Design review of a minibinder against a clostridial DUF503 domain-containing protein

A glycine lies among the strands that form this site on the DUF503 domain-containing protein from Clostridia. Having no side chain, it leaves a low spot on a largely nonpolar surface, bordered by polar residues and the target's N-terminal methionine.

Target sequence: MLIGSVAIKIFIPASASLKDKRRVVKSLITRLKNKFNVSVAEIDSLEEWQVSEIGIALVGNGTQILNKQISQVINFIEKEAEFQLIDIKTEIL

Starting binder, 64 residues: DKDEESELIAKFILALLAYETVERHIKKTKDPEEKKELKKMLKELKPKIKELEKKIKEIEKAKQ

Predicted complex (target, then binder):
């Protein structure tokens, strides 16, 4: 059993306030939790109006399985229209 | 701009997410060997989380 760690940075071009950003981030977190067996939270850039850094953690049995699951999570995020994925950092523990 | 404290807080939150994810899998798994392995992962994560928390507190104290 291994732990997958994914940190993403997103840019929200239409966001005009911290409230706008938090609405978009909360929606993404909820949808990730509903679709995947992951733990998710905003991990940095908490006061930025148009930027969010989000951490995602998951468990998988083996590196190959975990990389596939991480790819599925990233692919889901990349399809979102409200924001742009501008940085991804992954780690297997 | 990112600073040392900001990076440590992000790592701390990621470690807490990892701990939560492992706990959730322990509750779901029926395989005794898988459960044993997951409990070992929690034991390894716990001191890392405490070390990160300590480093953050040291930086915050130094800013006073």
């Amino acid at each position: 059993m291994l732990i997958g760690s994914v940190a993403i940075k997103i840019f929200i071009p239409a966001s005009a306030s911290l409230k706008d950003k938090r609405r978009v981030v909360k929606s993404l977190i909820t949808r990730l939790k509903n679709k995947f067996n992951v733990s998710v939270a905003e991990i940095d850039s908490l006061e930025e109006w148009q930027v969010s850094e989000i951490g995602i953690a998951l468990v998988g049995n083996g590196t190959q399985i975990l990389n596939k699951q991480i790819s599925q999570v990233i692919n889901f995020i990349e399809k979102e229209a409200e924001f742009q994925l501008i940085d991804i950092k992954t780690e297997i523990l | 701009d990112k600073d040392e404290e900001s990076e440590l807080i992000a790592k701390f939150i990621l470690a807490l997410l990892a701990y939560e994810t492992v706990e959730r899998h322990i509750k779901k798994t029926k395989d005794p060997e898988e459960k044993k392995e997951l409990k070992k992962m929690l034991k390894e994560l716990k001191p890392k989380i405490k070390e990160l928390e300590k480093k953050i507190k040291e930086i915050e104290k130094a800013k006073q």

The binder's first helix lies across the strands, covering target Gly55, while its second meets target Met1, Leu2 and Ile3. All structures here are predicted, and each outcome comes from comparing computed interfaces, with nothing measured. Each candidate is made from, and compared with, the best design so far, called the baseline.

Candidate 1. Changing binder leucine 17 to glutamine and glutamate 20 to tryptophan makes binding far less likely, by the model. In the baseline, Leu17 rests against target Ser39, Val40, Ala41 and Gly55, and Glu20 hydrogen-bonds to target Ser39. The candidate has no reliable placement. Burying a polar amide may be costly, but the bulky tryptophan could also be responsible.

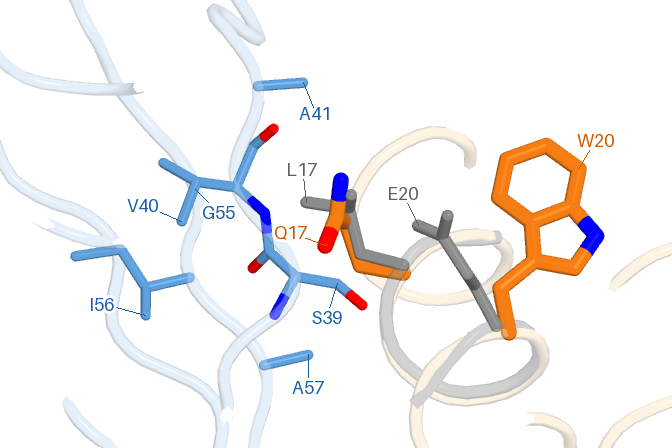
Leucine 17 to glutamine and glutamate 20 to tryptophan, overlaid on the baseline pose near target Ser39 and Gly55, with old side chains gray, new ones orange and target residues blue. These views use one predicted model apiece and draw its polar contacts as dashes; the discussion ignores those that don't recur across predictions.

Candidate 2. With binder threonine 21 changed to phenylalanine, the design underperforms severely in silico. Thr21 fits against target Ala57, Leu58 and Val59, hydrogen-bonding to target Ser39 and the Ala57 backbone. The model cannot confidently dock the replacement, which suggests that the ring is too large for this space.

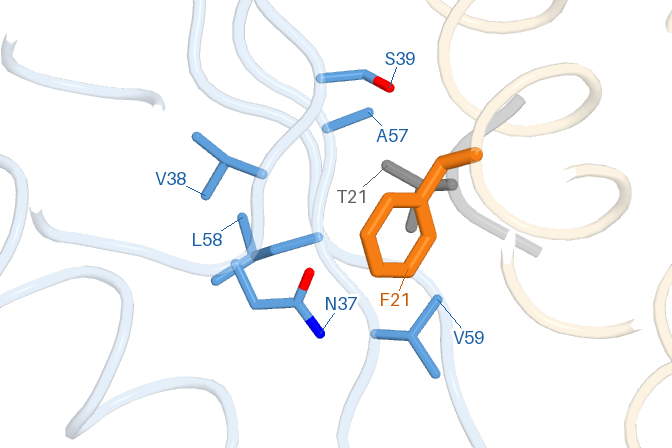
Threonine 21 to phenylalanine, with target Ser39, Ala57, Leu58 and Val59.

Candidate 3. Binder glutamate 37 to proline, paired with leucine 38 to isoleucine, underperforms by a wide margin in silico. Ile38 still touches target Met1, but Pro37 loses the glutamate's packing and hydrogen bond there. Elsewhere, binder His25 gains contact with target Met1, and binder Thr21 stops packing against target Ala57. Proline may distort the second helix, though its effect is not isolated.

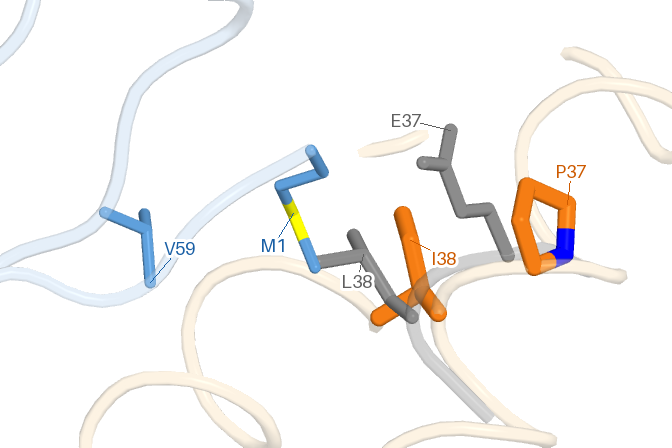
Glutamate 37 to proline and leucine 38 to isoleucine, with target Met1 and Val59.

Candidate 4. By the model, changing binder histidine 25 to phenylalanine leaves the design less likely to bind. Both rings lie against target Val59, but phenylalanine only touches target Asn37, where histidine makes a hydrogen bond. That side-chain bond is plausibly worth more than the added nonpolar contact.

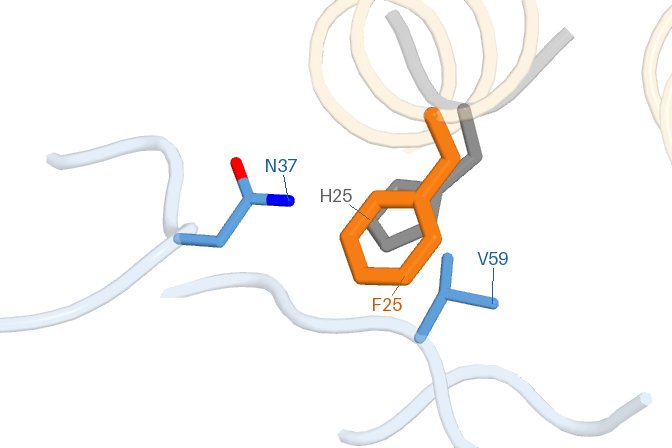
Histidine 25 to phenylalanine, beside target Asn37 and Val59.

Candidate 5. Binder glutamate 37 to tyrosine underperforms heavily in silico. The glutamate lies against target Met1 and hydrogen-bonds to its backbone, whereas the tyrosine version yields no trustworthy complex. A large ring may fit poorly beside the target's N-terminus.

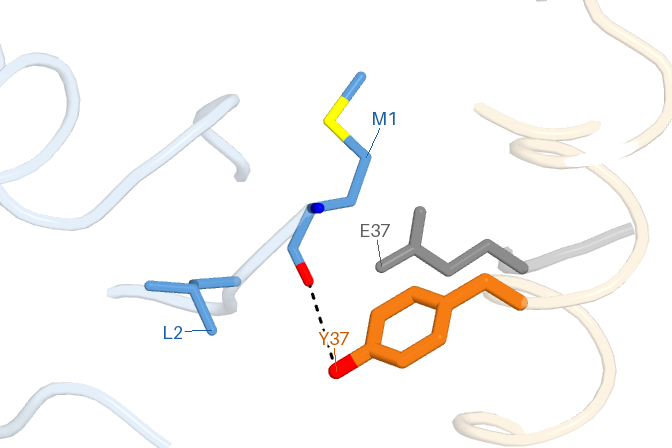
Glutamate 37 to tyrosine, near target Met1 and Leu2.

Candidate 6. Four binder replacements, lysine 2 to histidine, leucine 17 to isoleucine, histidine 25 to tyrosine and lysine 28 to threonine, together underperform in silico. Position 2 loses its salt bridges to target Asp44 and Glu53, and position 28 its faint touch on target Asn37. Ile17 trades target Ala41 for Ile56 and Ala57, adding a backbone hydrogen bond to target Ser39. Tyr25 bonds to the target backbone at Asn37 and Val59 instead of the Asn37 side chain, and binder Ala18 leaves target Ile3. The lost salt bridges are one possible cause among several.

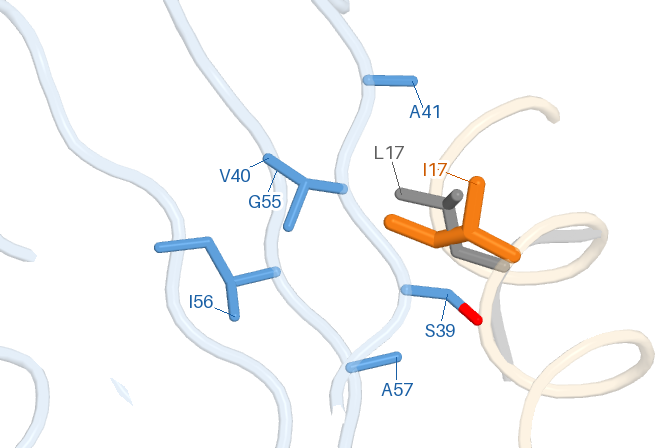
Leucine 17 to isoleucine, among target Ser39, Ala41, Gly55 and Ala57.

Candidate 7. The combination of binder serine 6 to arginine, leucine 14 to methionine, lysine 48 to arginine and isoleucine 59 to valine outperforms the baseline in silico. Arg6 turns a hydrogen bond with target Asp44 into a salt bridge. Met14 keeps the leucine's contacts with target Ile43 and Gly55 and also reaches target Ser5. Positions 48 and 59 make no lasting contact before or after, so charge pairing and methionine's flexible reach are the likelier explanations. All four replacements enter the baseline.

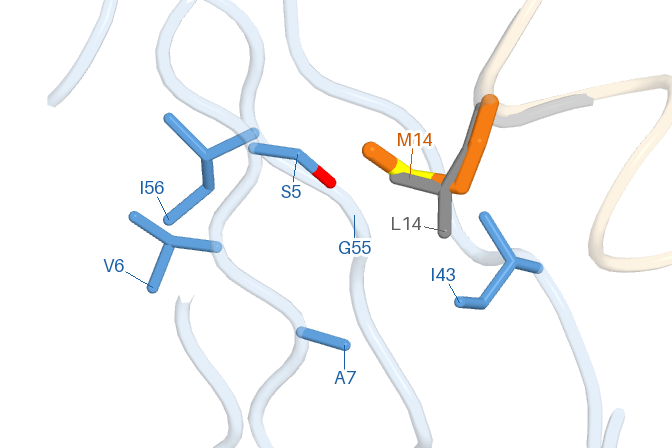
Leucine 14 to methionine, with target Ser5, Ile43 and Gly55.

Candidate 8. A binder with arginine 6 changed to glutamine, alanine 10 to asparagine, glutamate 20 to lysine and arginine 24 to histidine is much less likely to bind, by the model. Gln6 and Asn10 both hydrogen-bond to target Asp44, but the salt bridge and Ala10's packing against target Ile43 are gone. Lys20 only grazes target Ser39, and His24 drops the arginine's hydrogen bonds to target Asn37, Val38 and Ser39. Binder Thr21 also rearranges its contacts. The new bonds apparently cannot offset losses spread along the helix.

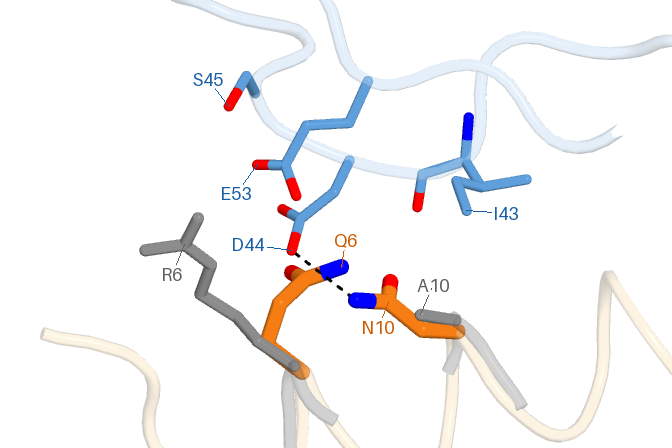
Arginine 6 to glutamine and alanine 10 to asparagine, near target Ile43, Asp44 and Glu53.

Candidate 9. Changing binder methionine 41 to histidine makes the design more likely to bind, by the model. The methionine lies along target Met1, Leu2 and Ile3, while histidine keeps the Ile3 contact and hydrogen-bonds to the Met1 backbone. Satisfying that backbone seems to outweigh the lost packing, including that of binder Ala18 and Glu20 against target Ile3 and Ser39, respectively. His41 is carried forward.

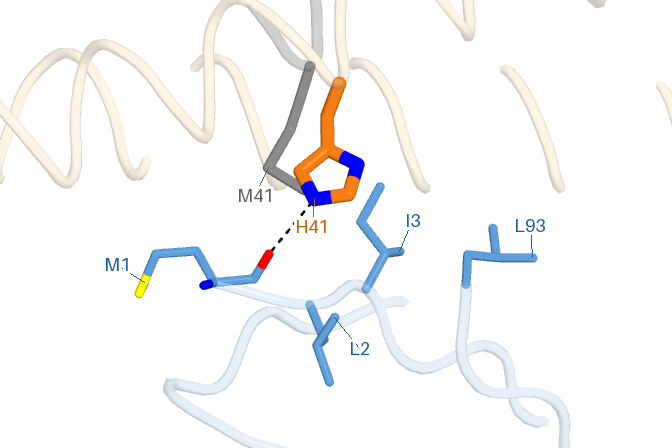
Methionine 41 to histidine, with target Met1, Leu2 and Ile3.

Candidate 10. Binder glutamate 37 to isoleucine performs about level with the baseline in silico. Isoleucine stays against target Met1 but gives up the hydrogen bond to its backbone. That bond therefore looks dispensable, at least with binder His41 present, and the earlier proline and tyrosine results may reflect shape. The baseline keeps Glu37.

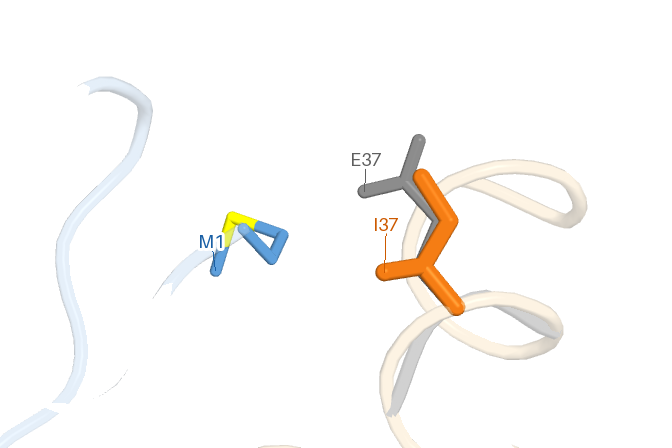
Glutamate 37 to isoleucine, beside target Met1.

Candidate 11. After binder leucine 17 is changed to arginine, the model finds binding far less likely. No dependable pose replaces the leucine's fit over target Ser39, Val40, Ala41 and Gly55. This single replacement suggests that the shallow patch cannot house a long, charged side chain.

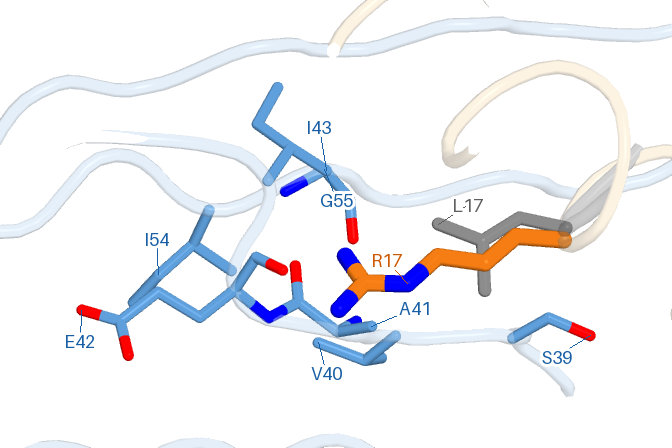
Leucine 17 to arginine, overlaid on the baseline pose near target Ser39, Ala41 and Gly55.

Candidate 12. Together, binder arginine 6 to methionine and leucine 45 to methionine underperform sharply in silico. In the current baseline, Arg6 forms salt bridges with target Asp44 and Glu53, while Leu45 merely brushes target Ile3. The candidate's placement is uncertain. Losing the positive charge is the more obvious suspect, although neither replacement is tested alone.

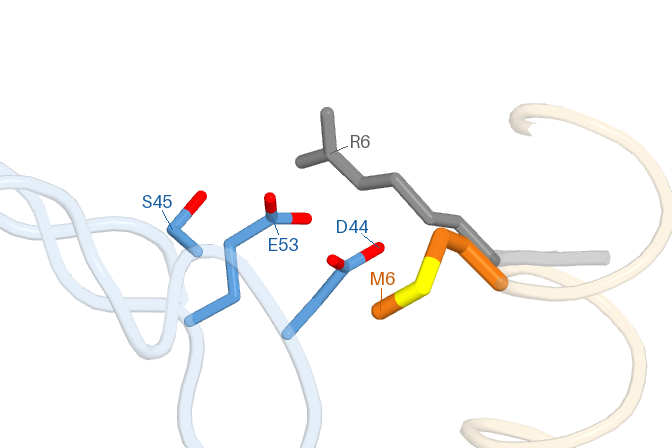
Arginine 6 to methionine, with target Asp44, Ser45 and Glu53.

Candidate 13. Binder isoleucine 13 to leucine gives a design that is less likely to bind, by the model. Both side chains sit against target Ile43, so the contacts do not explain the difference.

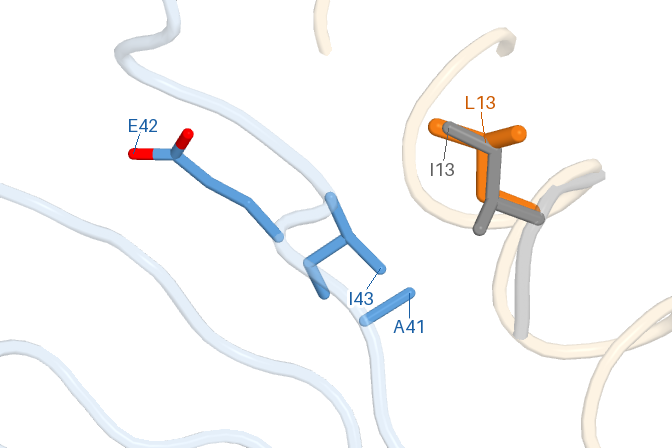
Isoleucine 13 to leucine, near target Ala41, Glu42 and Ile43.

Candidate 14. With binder lysine 28 changed to phenylalanine, the model finds binding about as likely as before. The lysine hardly reaches target Asn37 and the ring finds no consistent partner, as expected for a position beyond the edge of the interface. Lys28 stays.

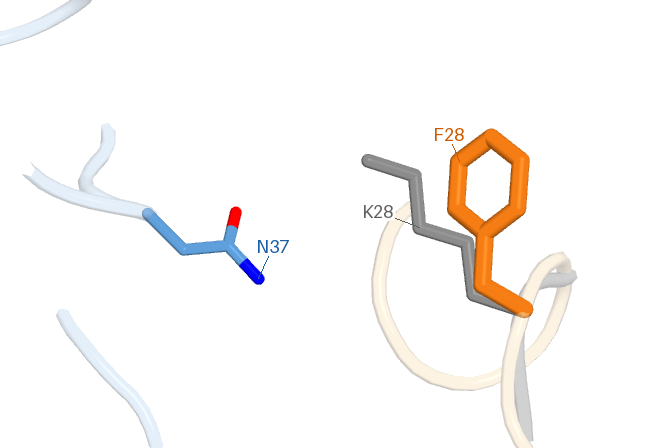
Lysine 28 to phenylalanine, with target Asn37.

Candidate 15. Binder methionine 14 to isoleucine, combined with leucine 45 to aspartate, greatly underperforms in silico. Baseline Met14 spans target Ser5, Ile43 and Gly55, and Leu45 lightly touches target Ile3. The candidate cannot be placed with confidence. Isoleucine's branching near the backbone may fit poorly, or aspartate may bring an unpaired charge to a nonpolar region.

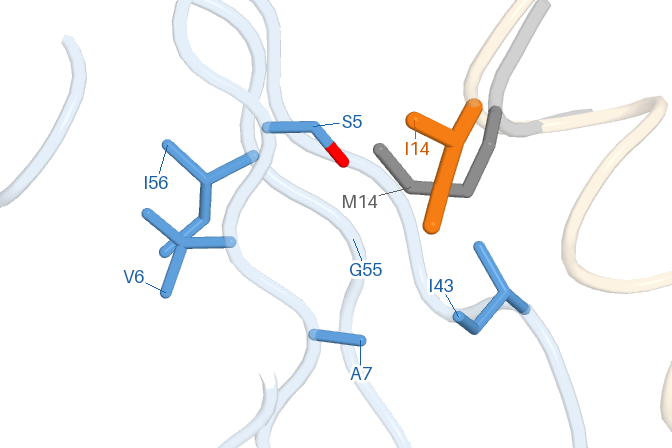
Methionine 14 to isoleucine, among target Ser5, Ile43 and Gly55.

Candidate 16. Changing binder leucine 17 to aspartate, alanine 18 to lysine, valine 22 to alanine and lysine 28 to arginine makes binding much less likely, by the model. No convincing complex emerges. The replacements put charges where Leu17 covers target Gly55 and Ala18 skims target Ile3 and Ala57, and they shorten Val22, another partner of target Ile3. Any of these could matter, probably more than the peripheral change at position 28.

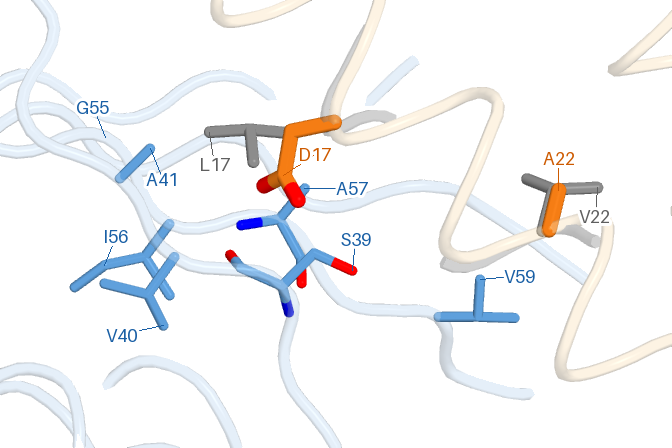
Leucine 17 to aspartate and valine 22 to alanine, overlaid on the baseline pose near target Ser39, Gly55 and Val59.

Candidate 17. With binder alanine 18 changed to methionine and threonine 21 to valine, the design outperforms the baseline in silico. Met18 packs against target Ile3, Ala57 and Leu93, where alanine scarcely reaches the first two. Val21, close to threonine in size but nonpolar, adds target Val38 while keeping target Ala57, Leu58 and the hydrogen bond from its own backbone to target Ser39. Binder Met14 loses target Ile43. Fuller nonpolar coverage probably explains the gain, which cannot be assigned to either replacement alone. Both are kept.

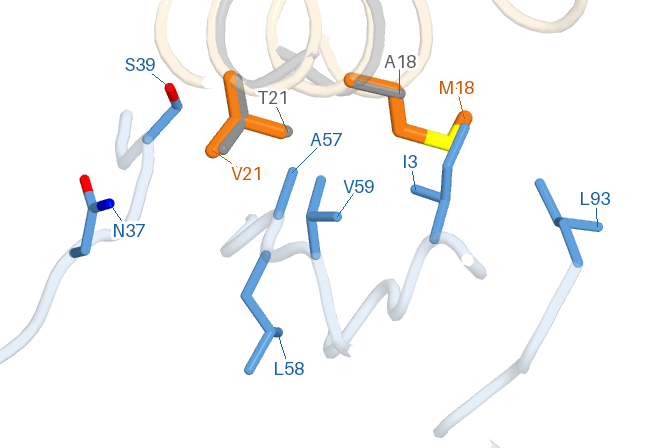
Alanine 18 to methionine and threonine 21 to valine, with target Ile3, Ser39, Ala57, Leu58 and Leu93.

Candidate 18. Binder alanine 10 to tryptophan, methionine 18 to phenylalanine, valine 21 to alanine and histidine 41 to tyrosine jointly underperform by a large margin in silico. The model settles on no reliable pose. Bulkier rings may crowd target Ile43 at position 10, target Ile3 and Leu93 at position 18, and target Met1 at position 41, while alanine could leave a gap over target Ala57. These effects cannot be separated.

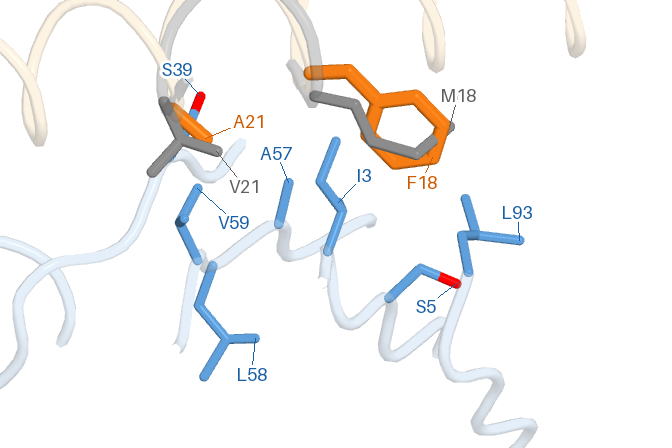
Methionine 18 to phenylalanine and valine 21 to alanine, near target Ile3, Ala57, Leu58 and Leu93.

Candidate 17 is the best design overall and far outperforms the starting binder in silico. It carries Arg6, Met14, Met18, Val21, His41, Arg48 and Val59 as replacements, and its interface is predicted with confidence.

Final binder: DKDEERELIAKFIMALLMYEVVERHIKKTKDPEEKKELKKHLKELKPRIKELEKKIKEVEKAKQ

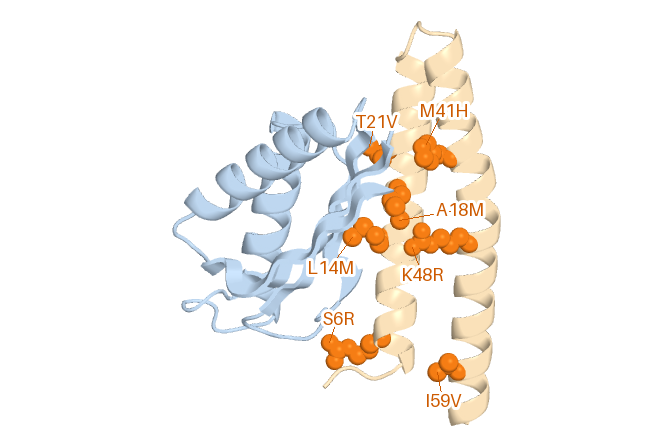
The final complex, with the target pale blue, the binder pale orange and side chains that differ from the start as orange spheres.

The predictions favor a nonpolar face on the binder's first helix, closely sized to the target's strands. Binder Leu17 and Met14 cover target Gly55, binder Ala10 and Ile13 meet target Ile43, and binder Met18 and Val22 meet target Ile3. Position 21 suits a compact side chain such as valine, and position 13 prefers isoleucine even to leucine.

Around that face, the model favors specific polar partners: binder Lys2 and Arg6 opposite target Asp44 and Glu53, binder Arg24 and His25 at target Asn37, and binder His41 at the backbone of target Met1. Binder position 28 accepts lysine or phenylalanine, and position 37 glutamate or isoleucine.

The clearest things to avoid in the binder, by the model, are arginine at 17, phenylalanine at 21 or 25, and tyrosine at 37. Combined replacements also caution, less directly, against other polar residues at 17, proline within the second helix, and removing the positive charges that face the target's acidic pair.